Student: The target is endoribonuclease YbeY from Candidatus Nitrosacidococcus. Its site combines exposed strands, the end of a helix and a loop rich in hydrophobic residues.

Target sequence: MKVTTHVQYTIPNAKNFPSKLDFKLWVKTTLADHLKNTQVTIRIVHAQEMEDLNWRYRGKKGTTNILSFPISDTLSIASYKIPLGDLIICAPVVAREALEQNKDEKAHWAHLTIHGVLHLLGFDHQYEDEAQYMEAKEIAILEQLGYSHPYEINSE

Starting minibinder, 64 residues: MKYWTLEMEYIDDDGNKIRIIQIFIDDPDVDPNKRLVRVYVIYKGKRILFEKDEDGKFVKVKEE

How do they fit together?

Tutor: All structures and binding effects here are computed rather than measured. The binder's first strand forms backbone hydrogen bonds with target Gln39, Thr41 and Arg43. Binder Trp4 and Phe24 lie against target Tyr57 and Phe69, while later strands meet the target loop around Leu75. We compare each trial with the best design so far, called the reference.

Student: Suppose p.Trp4Tyr + p.Arg35Tyr + p.Lys57Gln enters the binder. What happens to binding?

Tutor: It is predicted to weaken. In the reference, binder Trp4 rests on target Leu53, Arg56, Tyr57 and Phe69, binder Arg35 hydrogen-bonds to the target's Arg56 backbone, and binder Lys57 touches target Thr74. A smaller ring at position 4 may cover less surface, but the variant cannot be placed reliably, so its contacts are unknown.

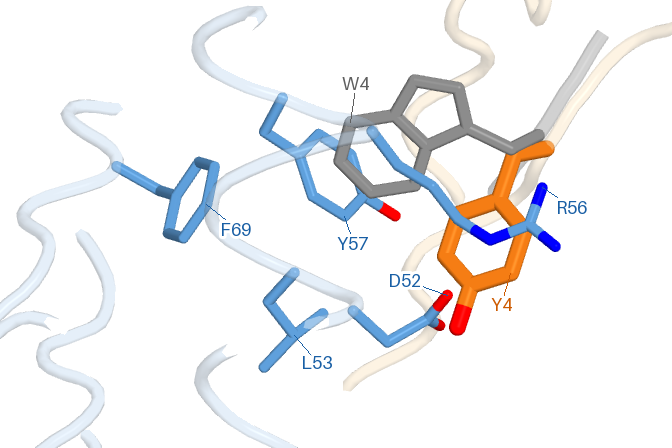
The p.Trp4Tyr substitution near target Leu53, Arg56, Tyr57 and Phe69, with the old side chain gray, the new one orange and target residues blue. In every panel, a dashed line is a polar contact in that particular model; the description keeps to bonds found in a majority of the models.

Student: If the reference acquires p.Met8Arg + p.Glu9Tyr, which way does binding move?

Tutor: Downward, by prediction. Binder Met8 starts against target Thr41, Arg43, Asp86 and Ile88, and binder Glu9 makes a backbone hydrogen bond to target Thr41. An added positive charge might sit poorly beside target Arg43, though there is no dependable arrangement to check this against.

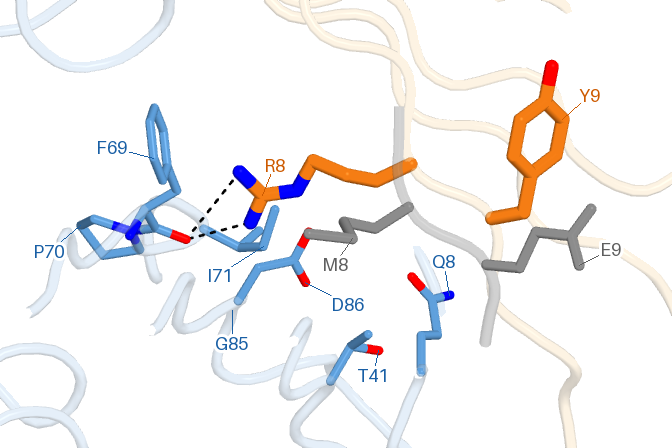
The p.Met8Arg + p.Glu9Tyr substitutions with target Thr41, Phe69, Ile71 and Asp86.

Student: In deciding what to keep, should we expect p.Asp12Ser + p.Asp13Tyr to bind worse than the reference?

Tutor: Yes, it is expected to bind worse. Binder Asp12 only grazes target Tyr80, but binder Asp13 forms a salt bridge with target Lys81, which neutral tyrosine cannot replace. That may explain the loss, although the variant's placement is uncertain.

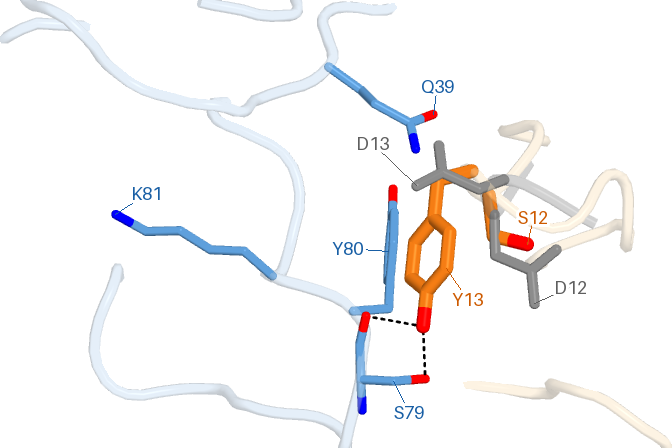
The p.Asp12Ser + p.Asp13Tyr substitutions near target Tyr80 and Lys81.

Student: Suppose we introduce p.Leu6Tyr + p.Ile48Tyr + p.Asp55Asn. What happens?

Tutor: Predicted binding improves greatly, and this becomes the reference. Binder Leu6 touches target Phe69 and Ile88; tyrosine keeps the Phe69 contact and hydrogen-bonds to target Asp86, whose carboxylate suits a hydroxyl donor. Binder Tyr48 reaches target Ile77, where isoleucine has no lasting contact, while position 55 stays off the interface.

Binder Gln22 also gains a hydrogen bond to the target's Pro70 backbone, and binder Glu7 loses its bond to target Arg43. Either tyrosine could contribute, and all three substitutions carry forward.

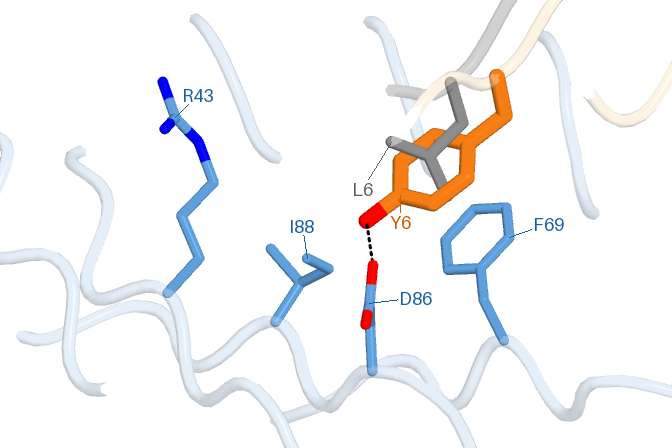
The p.Leu6Tyr substitution among target Arg43, Phe69, Asp86 and Ile88.

Student: Imagine this reference acquires p.Tyr6Phe + p.Ile18Trp + p.Tyr48Ile. Where does binding go?

Tutor: Down, in the model. Binder Phe6 adds contacts with target Arg43, Leu53 and Ile88 but cannot hydrogen-bond to Asp86. Binder Trp18 keeps target Tyr80 and adds Ile77 and Lys81, while binder Ile48 loses target Ile77. The added packing apparently fails to make up for removing the tyrosines.

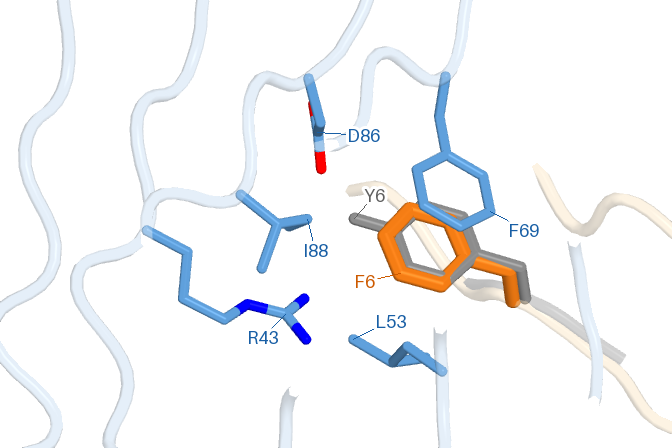
The p.Tyr6Phe substitution beside target Leu53, Phe69 and Asp86.

Student: Should p.Tyr10His + p.Asp13Trp + p.Phe24Tyr bind worse than the reference?

Tutor: Yes, the prediction is worse. At binder position 10, histidine keeps the hydrogen bond to target Asp86 but loses Gln39 and Ile71. Position 13 trades a salt bridge, now with target Lys2, for packing on Lys2 and Thr4. Binder Tyr24 retains phenylalanine's partners, so the smaller ring at 10 and the lost charge pair are the more visible suspects.

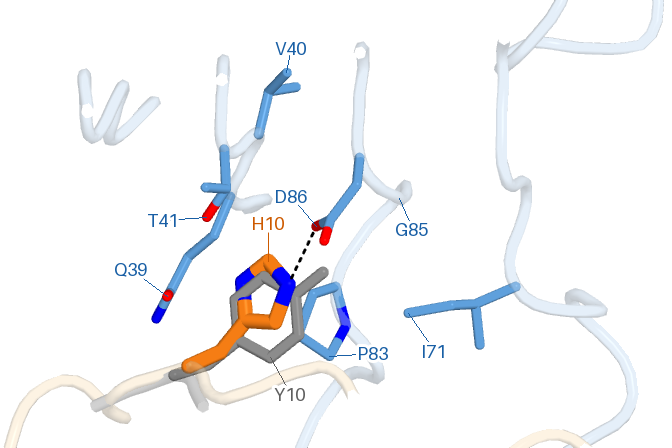
The p.Tyr10His substitution with target Gln39, Ile71, Pro83 and Asp86.

Student: What happens if the binder takes p.Tyr6Phe + p.Phe58Leu?

Tutor: Modelled binding weakens. Binder Leu58 preserves the backbone hydrogen bond to target Thr74 and the contact with Leu75. Binder Phe6 again touches more of the target while losing the bond to its Asp86, which suggests that the hydroxyl matters more than broader packing.

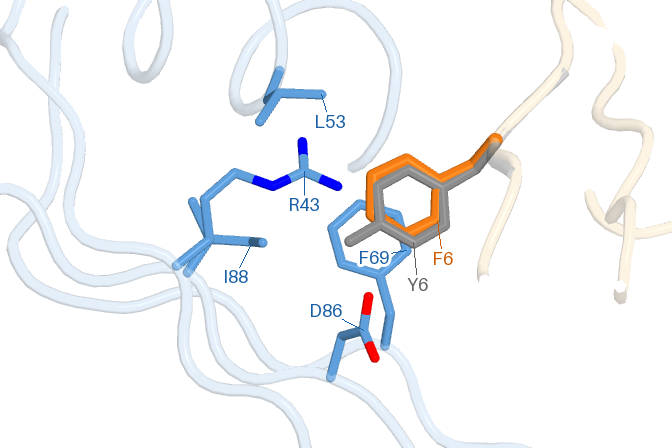
The p.Tyr6Phe substitution with target Arg43, Phe69, Asp86 and Ile88.

Student: If the reference gains p.Tyr10His + p.Ile20Leu + p.Gln22Val, which direction does binding take?

Tutor: Sharply downward, by prediction. Binder His10 still bonds to target Asp86 but leaves Gln39, Ile71 and Pro83. Binder position 20 moves from target Ile71 and Pro83 to Leu75, and binder Val22 touches target Ile71 but lacks the amide that bonds to the Pro70 backbone. The whole binder shifts, pulling its Trp4 off target Tyr57 and Phe69, so these positions may jointly keep it seated.

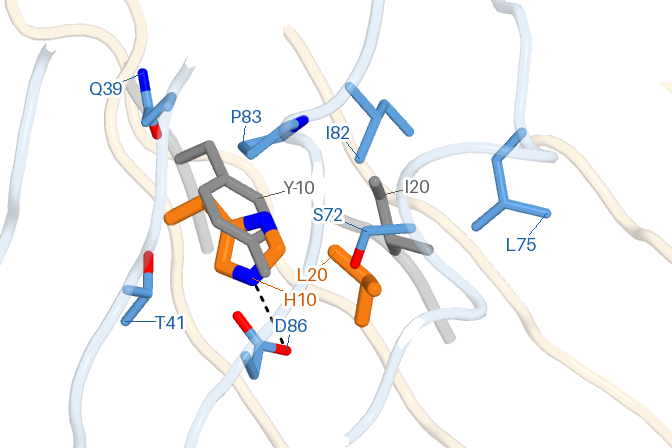
The p.Tyr10His + p.Ile20Leu substitutions near target Leu75, Ile82, Pro83 and Asp86.

Student: Would p.Trp4Phe + p.Met8His be a worse binder to keep?

Tutor: Yes, its computed binding is weaker. Binder Phe4 keeps tryptophan's neighbours but has no ring NH to donate to the target's Arg56 backbone. Binder His8 adds a hydrogen bond to target Asp86, which methionine only touches, and reaches Phe69 and Ile71. The lost bond could be responsible, as could the cost of burying a polar ring.

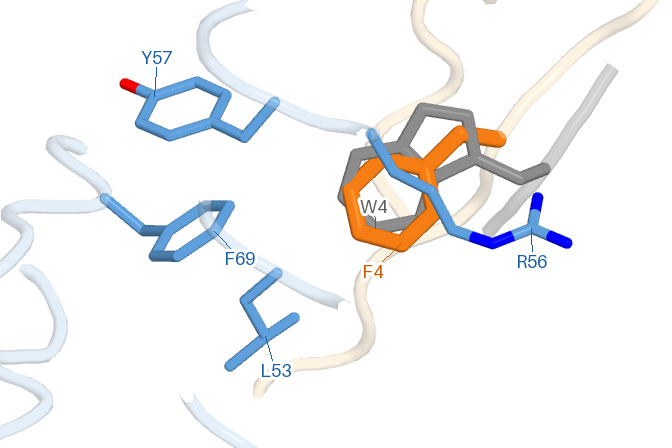
The p.Trp4Phe substitution against target Leu53, Arg56, Tyr57 and Phe69.

Student: Suppose p.Arg35Val + p.Phe50Ser goes in. How does binding respond?

Tutor: It is predicted to weaken greatly. Binder Phe50 covers target Leu75 and Ile77, whereas small, polar serine scarcely reaches Leu75. Binder position 35 makes only glancing contacts before and after, so uncovering the hydrophobic loop seems the likelier cause.

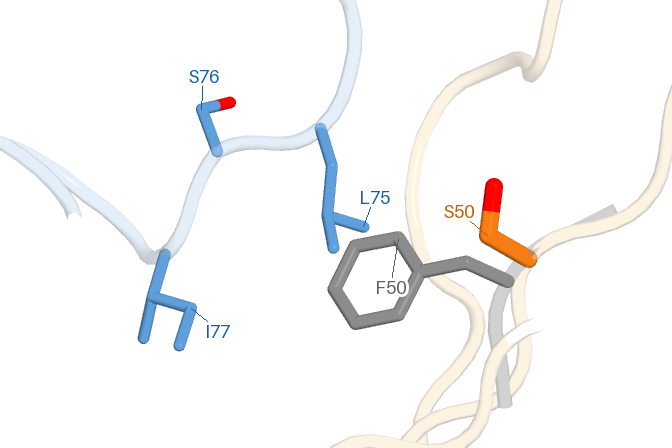
The p.Phe50Ser substitution beside target Leu75, Ser76 and Ile77.

Student: In a hypothetical with p.Tyr6Phe + p.Met8His, which way does binding move?

Tutor: Far downward, in the model. Binder Phe6 gives up the hydrogen bond to target Asp86, while binder His8 makes one that methionine cannot. Bonding to the same carboxylate from another position is apparently no substitute, and histidine may carry its own cost.

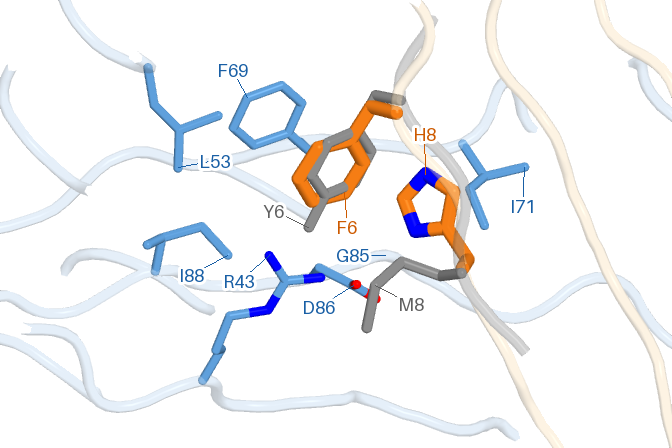
The p.Tyr6Phe + p.Met8His substitutions around target Phe69, Ile71 and Asp86.

Student: Should we expect p.Tyr10Leu + p.Asp26Gln to bind worse than the reference?

Tutor: Yes, far worse by prediction. Of tyrosine's contacts, binder Leu10 retains only target Pro83. Binder Asp26 pairs with target Arg56, but neutral glutamine merely brushes that residue and Trp55. Reduced packing and the missing salt bridge may both contribute.

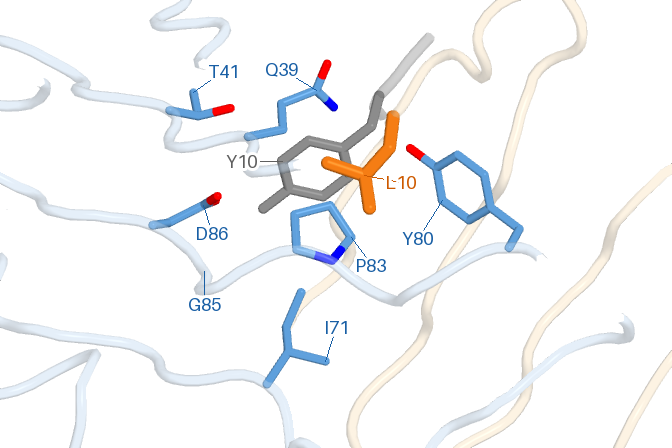
The p.Tyr10Leu substitution near target Gln39, Ile71, Pro83 and Asp86.

Student: Suppose the binder receives p.Ile11Thr + p.Pro32Trp. What follows?

Tutor: Little predicted change, so the reference stays. Binder Thr11 keeps the hydrogen bond to target Gln39, which uses the backbone and so can survive a side-chain swap. Binder Trp32 rests on target Arg58, which proline only skims, but binder Ile20 loses target Pro83. These differences may cancel.

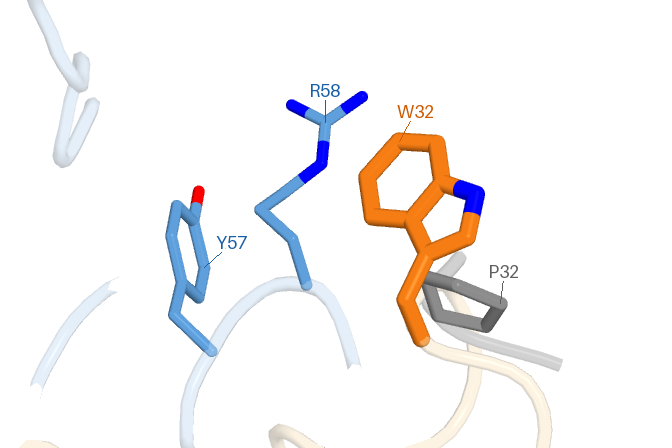
The p.Pro32Trp substitution beside target Tyr57 and Arg58.

Student: If the reference acquires p.Tyr10Phe + p.Asn33Asp, where does binding go?

Tutor: Upward, by prediction, and both substitutions enter the new reference. Binder Phe10 loses the hydrogen bond to target Asp86 but keeps Gln39, Ile71 and Pro83 and adds His6, Val40 and Gly85. Without a hydroxyl the ring may settle more snugly, while binder Tyr6 still satisfies the carboxylate. Binder Asp33 forms a salt bridge with target Arg58, where asparagine has no stable contact. This trial cannot divide the credit.

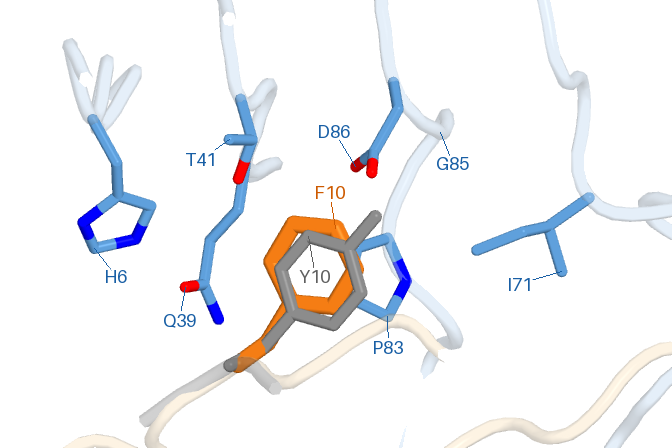
The p.Tyr10Phe substitution among target His6, Gln39, Ile71, Pro83 and Asp86.

Student: Should p.Tyr6Phe + p.Pro32Trp bind worse than this reference?

Tutor: Yes, modelled binding is weaker. Binder Phe6 again forfeits the bond to target Asp86. Binder Trp32 touches target Arg58, as proline now does, but the salt bridge from binder Asp33 disappears, perhaps crowded out by the bulky ring.

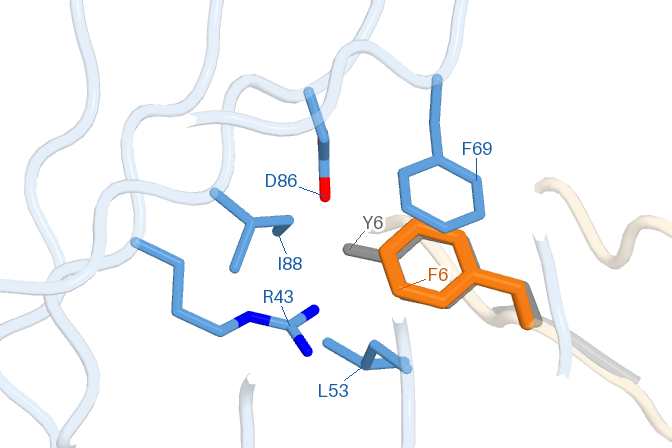
The p.Tyr6Phe substitution near target Leu53, Phe69 and Asp86.

Student: Suppose we introduce p.Phe24Ala + p.Arg35Lys. What happens to binding?

Tutor: A large loss is predicted. Binder Ala24 is too short to reach target Tyr57 and Phe69, and binder Lys35 loses arginine's hydrogen bond to the target's Arg56 backbone despite keeping the charge. Binder Trp4 also loses its bond there, suggesting that the whole patch loosens.

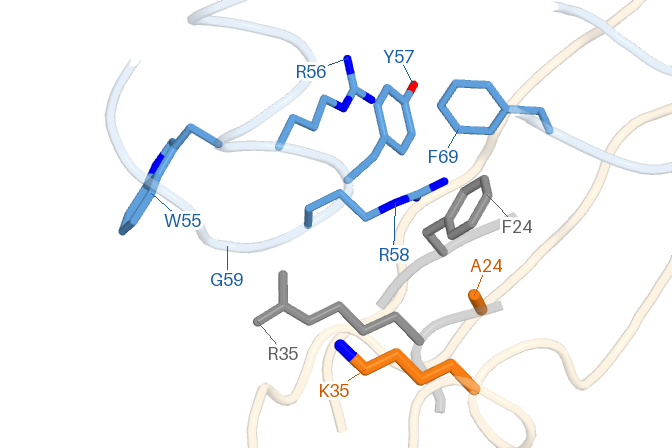
The p.Phe24Ala + p.Arg35Lys substitutions with target Arg56, Tyr57 and Phe69.

Student: Imagine the reference takes p.Tyr6Leu + p.Phe10Tyr. Which way does binding move?

Tutor: Steeply down, in the model. Binder Leu6 keeps only target Phe69, losing Leu53 and the Asp86 bond. Binder Tyr10 bonds to target Asp86 again but gives up His6, Val40 and Gly85. Both substitutions undo accepted changes, and the result fits a hydroxyl being more useful at position 6 than at 10.

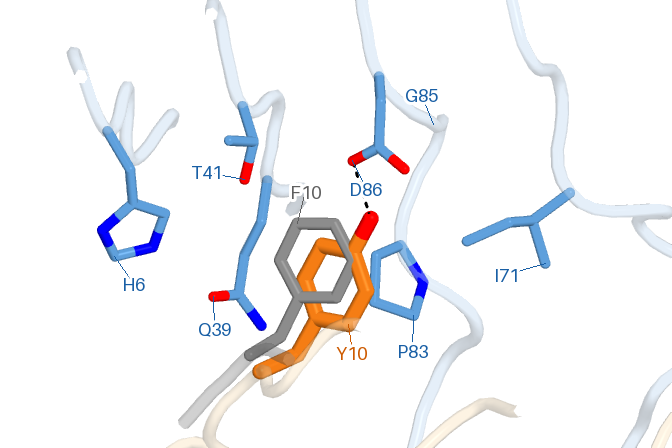
The p.Phe10Tyr substitution beside target His6, Gly85 and Asp86.

Student: When choosing what to keep, should we expect p.Met8Ile + p.Phe24Trp to bind worse?

Tutor: Yes, far worse as computed. Binder Ile8 trades target Gly85 for Thr41, and binder Trp24 still meets target Tyr57 and Phe69. Those contacts hardly explain the drop. However, binder Trp4 and Gln22 both lose hydrogen bonds to the target backbone, so branching or extra bulk may disturb the fit.

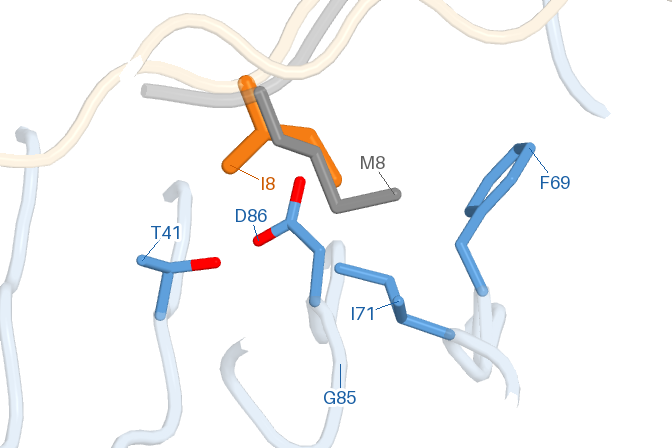
The p.Met8Ile substitution among target Thr41, Ile71, Gly85 and Asp86.

Student: Suppose p.Phe10Trp + p.Tyr48Asn is introduced. What happens?

Tutor: Predicted binding falls sharply. Binder Trp10 gains a hydrogen bond to target Thr41 but retains only His6 and Pro83 of phenylalanine's partners. Binder Ile11 loses its backbone bond to target Gln39, hinting that the larger ring pries the strands apart. Binder Asn48 still touches target Ile77, though with less nonpolar surface to offer.

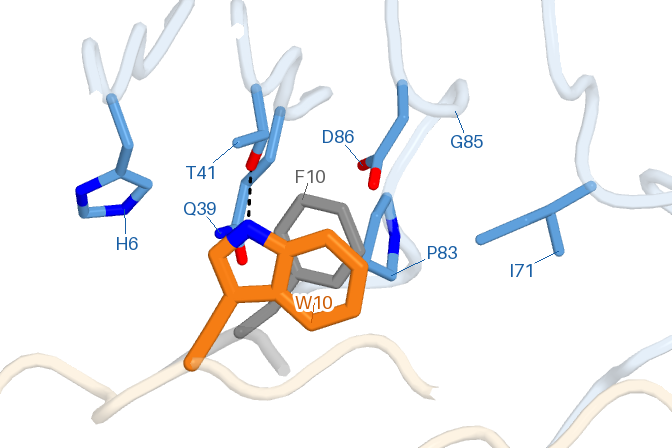
The p.Phe10Trp substitution near target His6, Gln39, Thr41 and Pro83.

Student: Which design is best overall?

Tutor: The one carrying p.Leu6Tyr + p.Tyr10Phe + p.Asn33Asp + p.Ile48Tyr + p.Asp55Asn. It is predicted to bind far better than the start, with a confidently modelled interface.

Its sequence: MKYWTYEMEFIDDDGNKIRIIQIFIDDPDVDPDKRLVRVYVIYKGKRYLFEKDENGKFVKVKEE

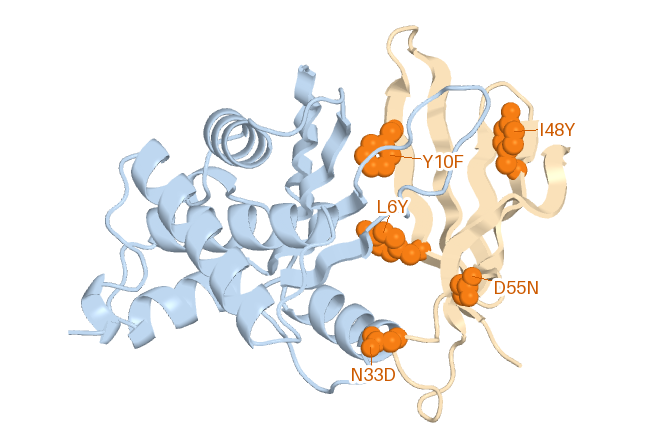
The whole final complex, with the target pale blue, the binder pale orange and side chains that differ from the start as orange spheres.

Student: What does this target want from a binder?

Tutor: Since substitutions always come in groups, individual roles are inferences. Along the binder's first strand, the predictions favor Trp4 packing on the target helix and bonding to its backbone, Tyr6 donating a hydrogen bond to target Asp86, flexible Met8, and Phe10 fitted against target Ile71 and Pro83.

Beyond it, they favor binder Phe24 against target Tyr57 and Phe69, and aromatic binder Tyr48 and Phe50 over the loop carrying target Leu75 and Ile77. Binder Gln22 and Arg35 supply hydrogen bonds to the target backbone, while aspartates at binder positions 13, 26 and 33 pair with target Lys2, Arg56 and Arg58.

The predictions disfavor removing the binder's hydroxyl at 6, shrinking its rings at 4, 24 or 50, enlarging those at 10 or 24, placing polar or branched residues at 8, and neutralizing the paired aspartates. Extra contacts alone do not ensure better predicted binding, especially when they cost a well-placed hydrogen bond.